Nanobody design review: redox-active disulfide protein 2

The target is redox-active disulfide protein 2 from Planctomycetia, and its sequence here may be one domain of the protein: MAKIQVLGTGCSKCGYLLKNAEAVVEERQAGDTVEKVDDIMEVLEFNPSALPALAIDGKVVSVGTVPSPTEIHQLIDQSNQRENL

The starting binder is a 118-residue nanobody: QVQLQESGGGLVQPGGSLRLSCIASGRTSSLLFMGWFRQVPGKERTFVSGILRDDDSTYYVNSVKGRFTISRDRAKNTVYLQMNSLKPEDTAVYYCAAIDRINEDMYWGQGTQVTVSS

In silico complex, binder last:
Amino acid sequence: MAKIQVLGTGCSKCGYLLKNAEAVVEERQAGDTVEKVDDIMEVLEFNPSALPALAIDGKVVSVGTVPSPTEIHQLIDQSNQRENL
Amino acid sequence: QVQLQESGGGLVQPGGSLRLSCIASGRTSSLLFMGWFRQVPGKERTFVSGILRDDDSTYYVNSVKGRFTISRDRAKNTVYLQMNSLKPEDTAVYYCAAIDRINEDMYWGQGTQVTVSS
């Protein structure tokens, strides 16, 4: 179960990223959650080097791109592997 | 397109002060945010301070609160970072950054070195 956070200030790229993350969460049916973080101060607290950004459980895993649903699946899988140690 | 140019870096003793400036040029009307990041060699670039253009709200990382003050000159599209009570851990390359509200592009300056050493 992962908390997925979409970081951005509401641009069109942020909207596409959110839609992709929502589709992945729906496909996985694993109890994952997606939230949008669009307040600039909250976004900056993640210390992203570019926007939009994707974080999983508070850790930034993608910046400056809109990962595909396939790439988001992989990012979630990679995050889960680290936590299984 | 937005261009950012920093100035004001240098060498200063602990407890000293420096004032950084960043001039923005180009298509600046859609900028939401201007601010400063810093980078120590071998580490990632981290947020220092910023200001929102709409209402001049200011933000600071905890380690600089009370020592650094961000301000801007609206007529000159310039942001200043007044750095007081400088410590050796403030040594870094300081980058001006800007964020465009419309397309969320982040723009970066070339960087200016700040060195705090006795």
């Amino acid at each position: 179960m992962a908390k997925i956070q979409v970081l951005g200030t509401g641009c069109s790229k942020c909207g596409y990223l959110l839609k992709n993350a929502e589709a992945v969460v729906e496909e996985r049916q694993a109890g994952d959650t997606v939230e949008k973080v669009d307040d600039i101060m909250e976004v900056l607290e993640f210390n992203p080097s570019a926007l939009p950004a994707l974080a999983i459980d508070g850790k930034v895993v993608s910046v400056g791109t809109v990962p595909s649903p396939t790439e988001i699946h992989q990012l979630i899988d990679q995050s889960n592997q680290r936590e299984n140690l | 397109q937005v261009q950012l140019q920093e100035s004001g870096g240098g060498l200063v003793q602990p407890g000293g002060s420096l004032r950084l400036s960043c001039i923005a040029s180009g298509r600046t009307s859609s900028l939401l945010f201007m601010g400063w990041f810093r980078q120590v060699p071998g580490k990632e670039r981290t947020f220092v301070s910023g200001i929102l253009r709409d209402d001049d709200s200011t933000y600071y990382v905890n380690s600089v609160k009370g020592r650094f003050t961000i301000s801007r000159d609206r007529a000159k599209n310039t942001v200043y970072l007044q750095m007081n009570s400088l410590k050796p851990e403030d040594t870094a390359v300081y980058y001006c950054a800007a964020i465009d509200r419309i397309n969320e592009d982040m723009y970066w300056g070339q960087g200016t070195q700040v060195t705090v050493s006795s």

The site on the target combines helical residues C14, I40, M41, L44 and E45 with two loop segments, T9 to C11 and N47 to L51. Structures and outcomes in this review are all computed, and none rests on a measured affinity. Each candidate is made from, and compared with, the best design so far, called the reference. Mutations are always in the binder, which is numbered sequentially rather than by an antibody scheme.

1. I102Y puts an aromatic ring into CDR3. The starting design has no reliable placement on the target, so the isoleucine has no assignable contacts. Following I102Y, the target is predicted to be bound about as well as by the reference. The variant cannot be placed either, and the mutation is dropped.

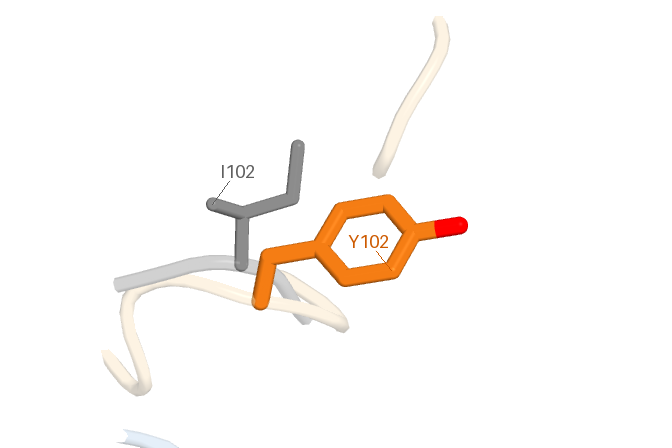
Close-up of I102Y, with the old side chain gray and the new one orange; target residues, blue in close-ups, are too distant to be drawn here. Throughout, dashed lines are the polar contacts of just the one model drawn; the text goes by what most predictions agree on, which may be fewer bonds.

2. F33V replaces a CDR1 phenylalanine, also without assignable contacts, with a small branched side chain. The variant is predicted to engage the target far more strongly than the reference does. The binder now takes a definite position, with V33 against target I40, M41 and L44. Valine plausibly fits this hydrophobic helix face where the ring is too bulky to let the surfaces meet. This candidate becomes the reference.

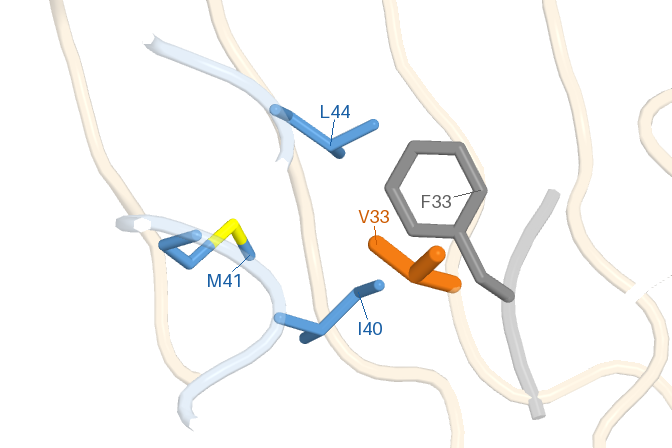
F33V beside target I40, M41 and L44.

3. V33Y puts a tyrosine where the CDR1 valine meets target I40, M41 and L44. The computed effect is a large loss of engagement relative to the reference. No dependable complex remains, as with phenylalanine, which suggests that the position has no room for an aromatic ring. V33 stays.

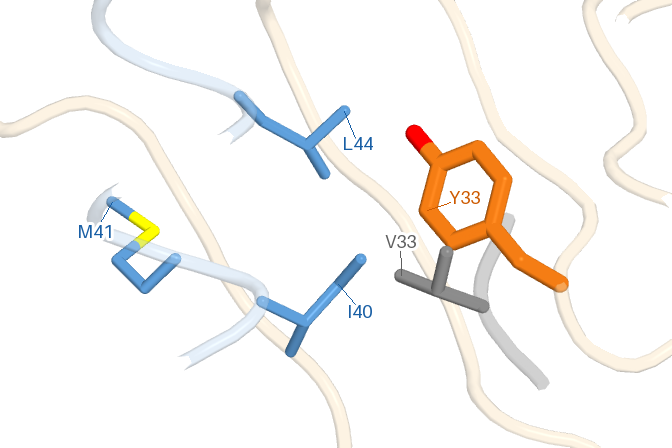
V33Y with target I40, M41 and L44.

4. E104M changes a CDR3 glutamate that lies against target G8, T9, C11 and L51 and hydrogen-bonds to T9, including its backbone. By prediction, E104M probably improves binding. Methionine keeps the packing with T9, C11 and L51 while giving up G8 and the hydrogen bonds. A likely reading is that those bonds do not repay the cost of partly burying a charge beside nonpolar side chains. E104M joins F33V in the reference.

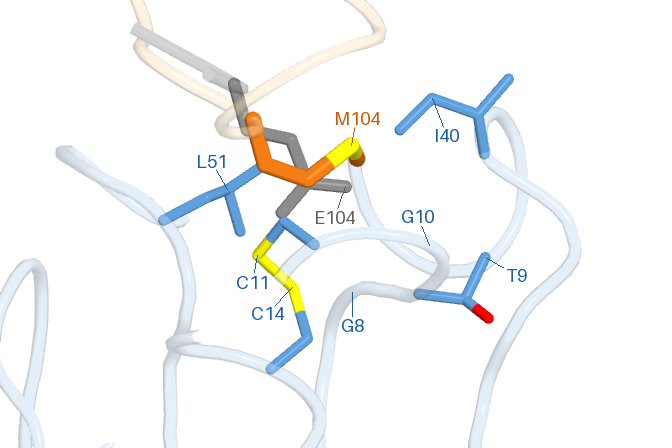
E104M among target G8, T9, G10, C11, C14, I40 and L51.

5. V33L and L52I alter the CDR1 valine on target I40, M41 and L44 and a CDR2 leucine on target M41. Predicted affinity after the pair stands far below that of the reference. I52 still meets M41, but L33 loses I40. Elsewhere, binder F47 leaves target E45 and binder I99 leaves target L44. The longer side chain at 33 may push the helix out of register, though the two effects cannot be separated. Neither mutation is kept.

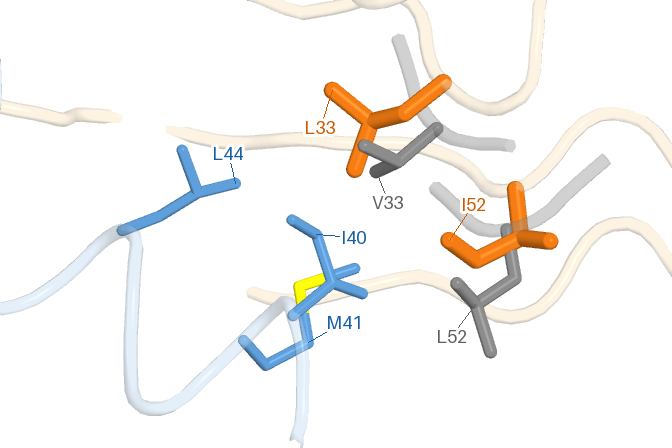
V33L and L52I with target I40, M41 and L44.

6. G50R adds a long, charged side chain at a CDR2 glycine that only grazes target M41. Following G50R, the target is expected to be bound far worse than by the reference. The binder no longer settles into a clear position, perhaps because arginine fills space that the target helix needs. G50 stays.

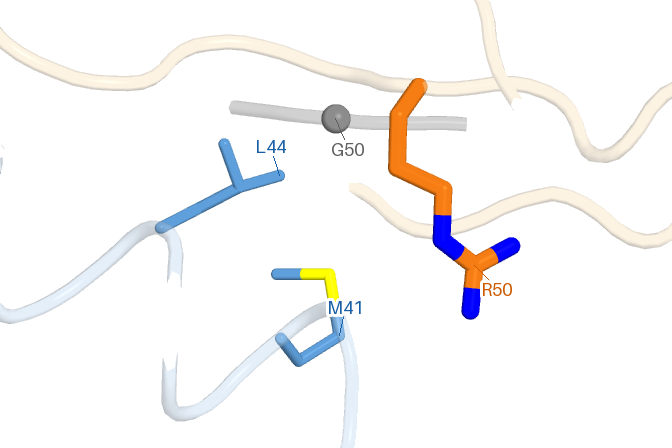
G50R near target M41 and L44.

7. I51F enlarges a CDR2 residue that has only marginal contact with target M41. The modelled variant engages the target less strongly than the reference does. F51 remains marginal to M41, while binder V33 loses target L44. The effect therefore looks indirect, with the ring possibly disturbing the nanobody's own packing beneath the binding surface. I51 is retained.

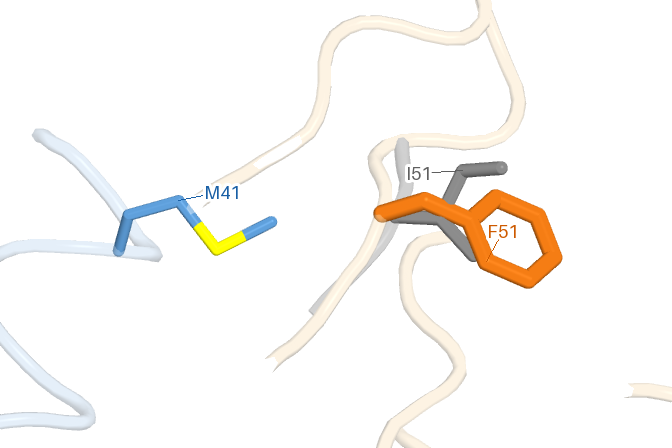
I51F and target M41.

8. M104V and M106L replace two CDR3 methionines, the first resting on target T9, C11 and L51 and the second on target A50 and L51. Their predicted effect on engagement is a large reduction relative to the reference. V104 loses T9, and L106 keeps A50 but trades L51 for S49. Branched side chains may lack the reach and flexibility to follow these loops, although either mutation could account for most of the loss. Both methionines stay.

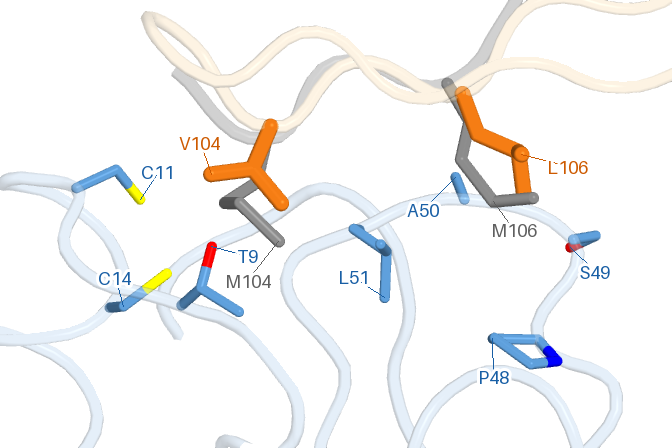
M104V and M106L with target T9, C11, C14 and P48 to L51.

9. L52E and N103V change the CDR2 leucine on target M41 and a CDR3 asparagine that just brushes target C11. The pair probably impairs binding, according to the prediction. E52 lies against target I40 instead of M41 and comes close to target D39, while V103 only skims target C11 and K13. Repulsion between the two acids and the lost M41 contact are plausible causes, but N103V may contribute. The reference is unchanged.

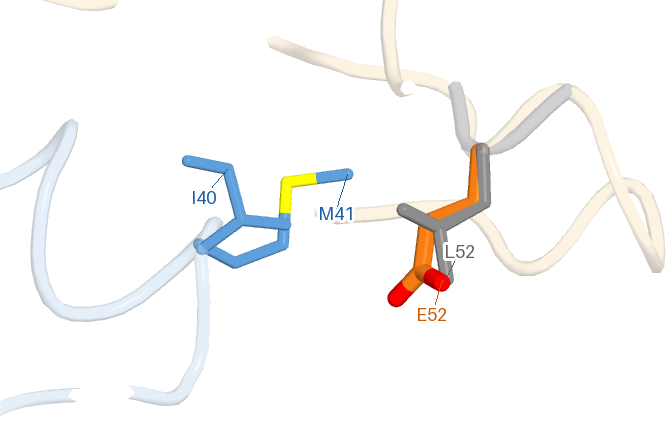
L52E beside target I40 and M41.

10. L52V shortens the same CDR2 leucine that rests on target M41. Computed affinity after L52V stands below that of the reference. Valine hardly reaches target I40 and M41, and binder V33 loses both M41 and L44. Leucine's length seems to help seat the helix against the neighbouring binder residues, and L52 stays.

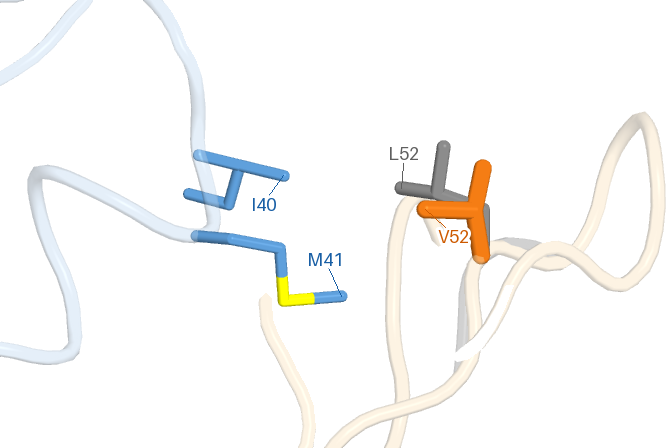
L52V with target I40 and M41.

11. I99L moves the branch point of a CDR3 side chain that touches target I40, L44 and L51. Following I99L, the target is predicted to be bound worse than by the reference. Leucine keeps I40 and L51 but not L44. Since the two residues match in size and are similarly hydrophobic, shape is the likely difference. The mutation is dropped.

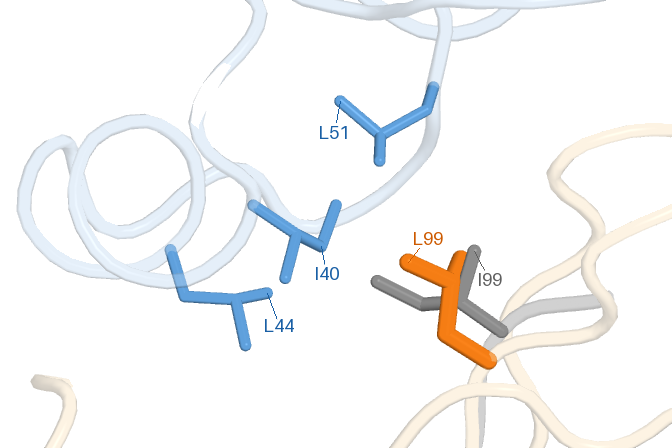
I99L among target I40, L44 and L51.

12. L52P puts proline in place of the CDR2 leucine that contacts target M41. The variant is expected to engage the target less strongly than the reference does. Proline still meets M41, so the contacts do not explain the loss; its constraint on the backbone may be responsible. L52 is retained.

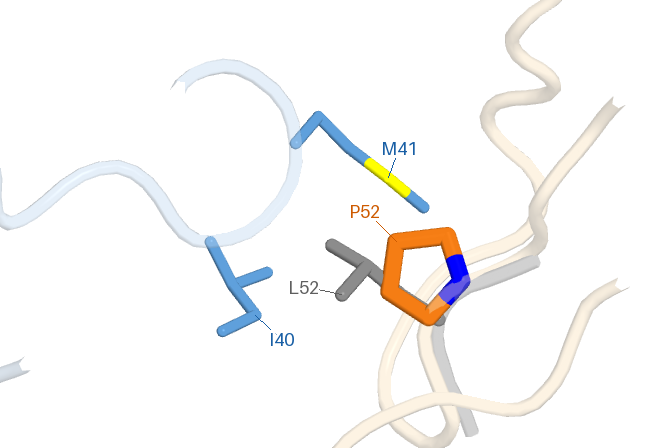
L52P next to target I40 and M41.

13. G50D introduces a short acidic side chain at the CDR2 glycine on the edge of target M41. Its modelled effect is much weaker engagement than the reference shows. The complex can no longer be placed reliably. Because opposite charges fare alike here, crowding or charge burial is a more likely cause than the sign of the charge. G50 stays.

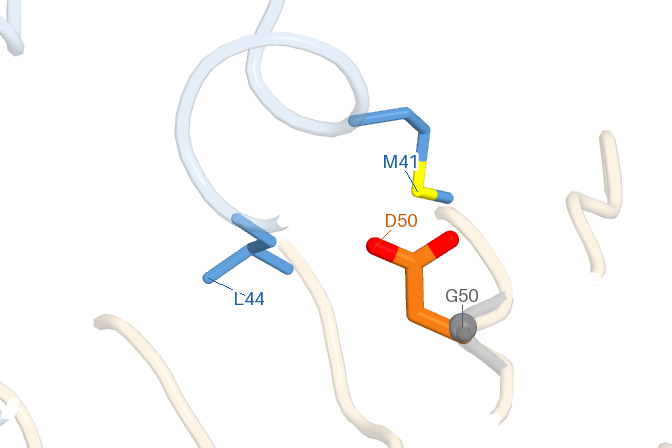
G50D, laid onto the earlier design's pose, with target M41 and L44.

14. I99Y and M106F bring two aromatic rings into CDR3, where the isoleucine touches target I40, L44 and L51 and the methionine touches target A50 and L51. In the prediction, the pair probably impairs binding severely. There is no trustworthy arrangement from which to read new contacts. Both positions border L51, so either ring, or both, may overfill that region. Neither is kept.

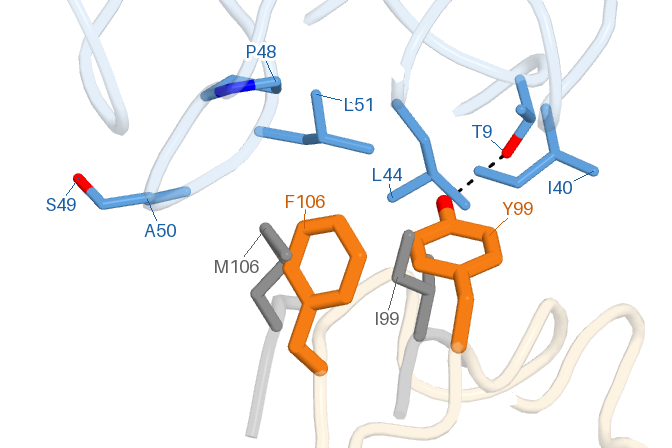
I99Y and M106F with target T9, I40, L44 and P48 to L51.

15. G50I and N103M place hydrophobic side chains at two lightly engaged positions, the CDR2 glycine by target M41 and the CDR3 asparagine by target C11. Expected affinity after these mutations stands far below that of the reference. The binder again lacks a defined position. N103M cannot be cleared, but the resemblance to G50R and G50D suggests that bulk at 50 is the problem even without charge. The pair is dropped.

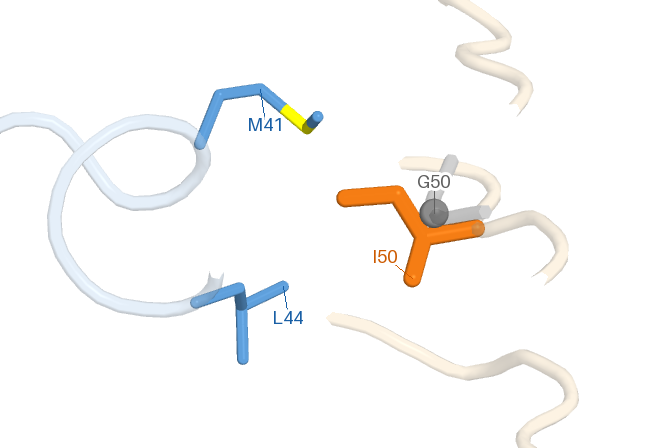
G50I near target M41 and L44.

16. L32A and M106V trim a CDR1 leucine on target I40 and the CDR3 methionine on target A50 and L51. Following both, the target is predicted to be bound far worse than by the reference. No clear binding mode emerges. Removing hydrophobic surface from the helix contact and the loop contact at once is a reasonable explanation, with the share of each unknown. The reference stands.

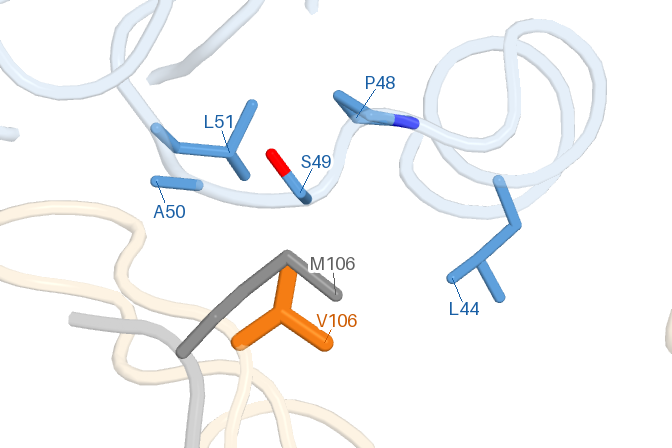
M106V with target L44, P48, S49, A50 and L51.

17. R53M and I99V change a CDR2 arginine with no consistent target contact and the CDR3 isoleucine on target I40, L44 and L51. The variant is computed to engage the target more strongly than the reference does. M53 has no regular partner either, V99 keeps only L51, and binder M106 gains target P48. Valine keeps isoleucine's branching next to the backbone with less bulk, which may let CDR3 settle closer to the target loop. An indirect benefit from R53M is also possible. Both pass into the new reference.

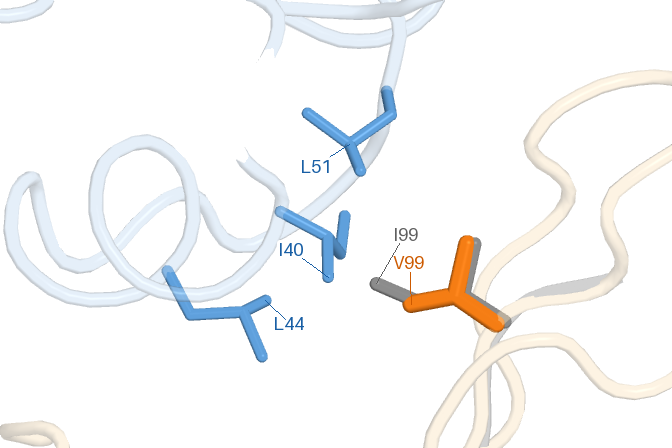
I99V among target I40, L44 and L51.

18. N103T swaps one small polar residue for another at the CDR3 position that brushes target C11. Its predicted effect leaves engagement comparable to the reference. Threonine touches C11 just as lightly, as might be expected at the rim of an interface. The mutation is not carried forward.

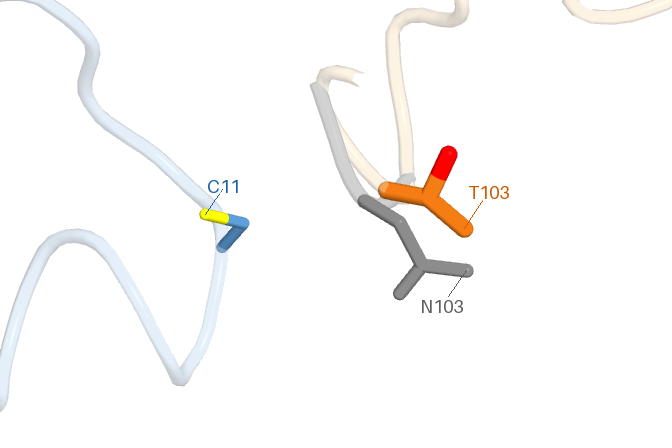
N103T and target C11.

19. L32K puts a charged residue in place of the CDR1 leucine on target I40. As modelled, L32K probably makes little or no difference to binding. Lysine still lies against I40, presumably using its hydrocarbon stem while the amine stays in solvent. The reference keeps L32.

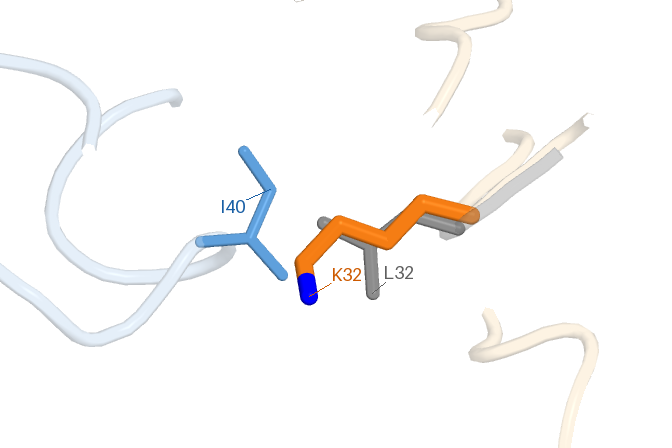
L32K beside target I40.

The best design is candidate 17, which carries F33V, R53M, I99V and E104M. Its interface is modelled with confidence, and it is predicted to bind far better than the starting nanobody.

Its sequence is: QVQLQESGGGLVQPGGSLRLSCIASGRTSSLLVMGWFRQVPGKERTFVSGILMDDDSTYYVNSVKGRFTISRDRAKNTVYLQMNSLKPEDTAVYYCAAVDRINMDMYWGQGTQVTVSS

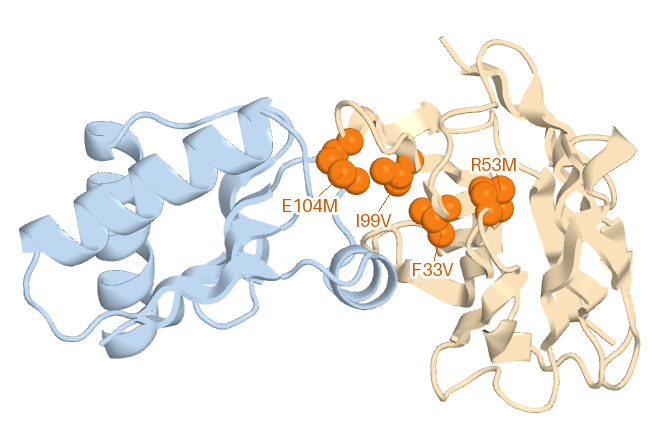
The whole final complex, with the target pale blue, the binder pale orange and the side chains that differ from the start as orange spheres.

The predictions favor a compact hydrophobic surface against target I40, M41 and L44. Binder position 33 meets all three and does best with valine, while aromatic rings there leave no defined complex. Leucine is preferred at 52, against M41, and glycine at 50, where every replacement tried comes with a large predicted loss. I51 is better left as it is, despite its slight contact. Position 32 accepts leucine or lysine against I40.

On the target loops, the predictions favor flexible nonpolar side chains around L51. Binder M104 spans target C11 and L51 and is preferred to a hydrogen-bonding glutamate. Binder M106 covers target P48, A50 and L51, although its replacements are tested only in pairs. Position 99 appears to suit isoleucine or valine, with the evidence for valine tied to R53M.

Several unmutated residues complete the modelled interface. Binder Y59 in CDR2 rests on target M41 and E45 and hydrogen-bonds to E45. In the framework, F37 meets target L44, V61 meets target E45 and T46 meets target N47. Binder F47 covers target L44 and E45 and makes a backbone hydrogen bond to target N47, while binder W108 lies against target S49 and hydrogen-bonds to its backbone. Alternatives at these positions are untested. Around them, the predictions favor avoiding added bulk at 33, 50 and 51, shorter or acidic residues at 52, leucine at 99 and an acid at 104.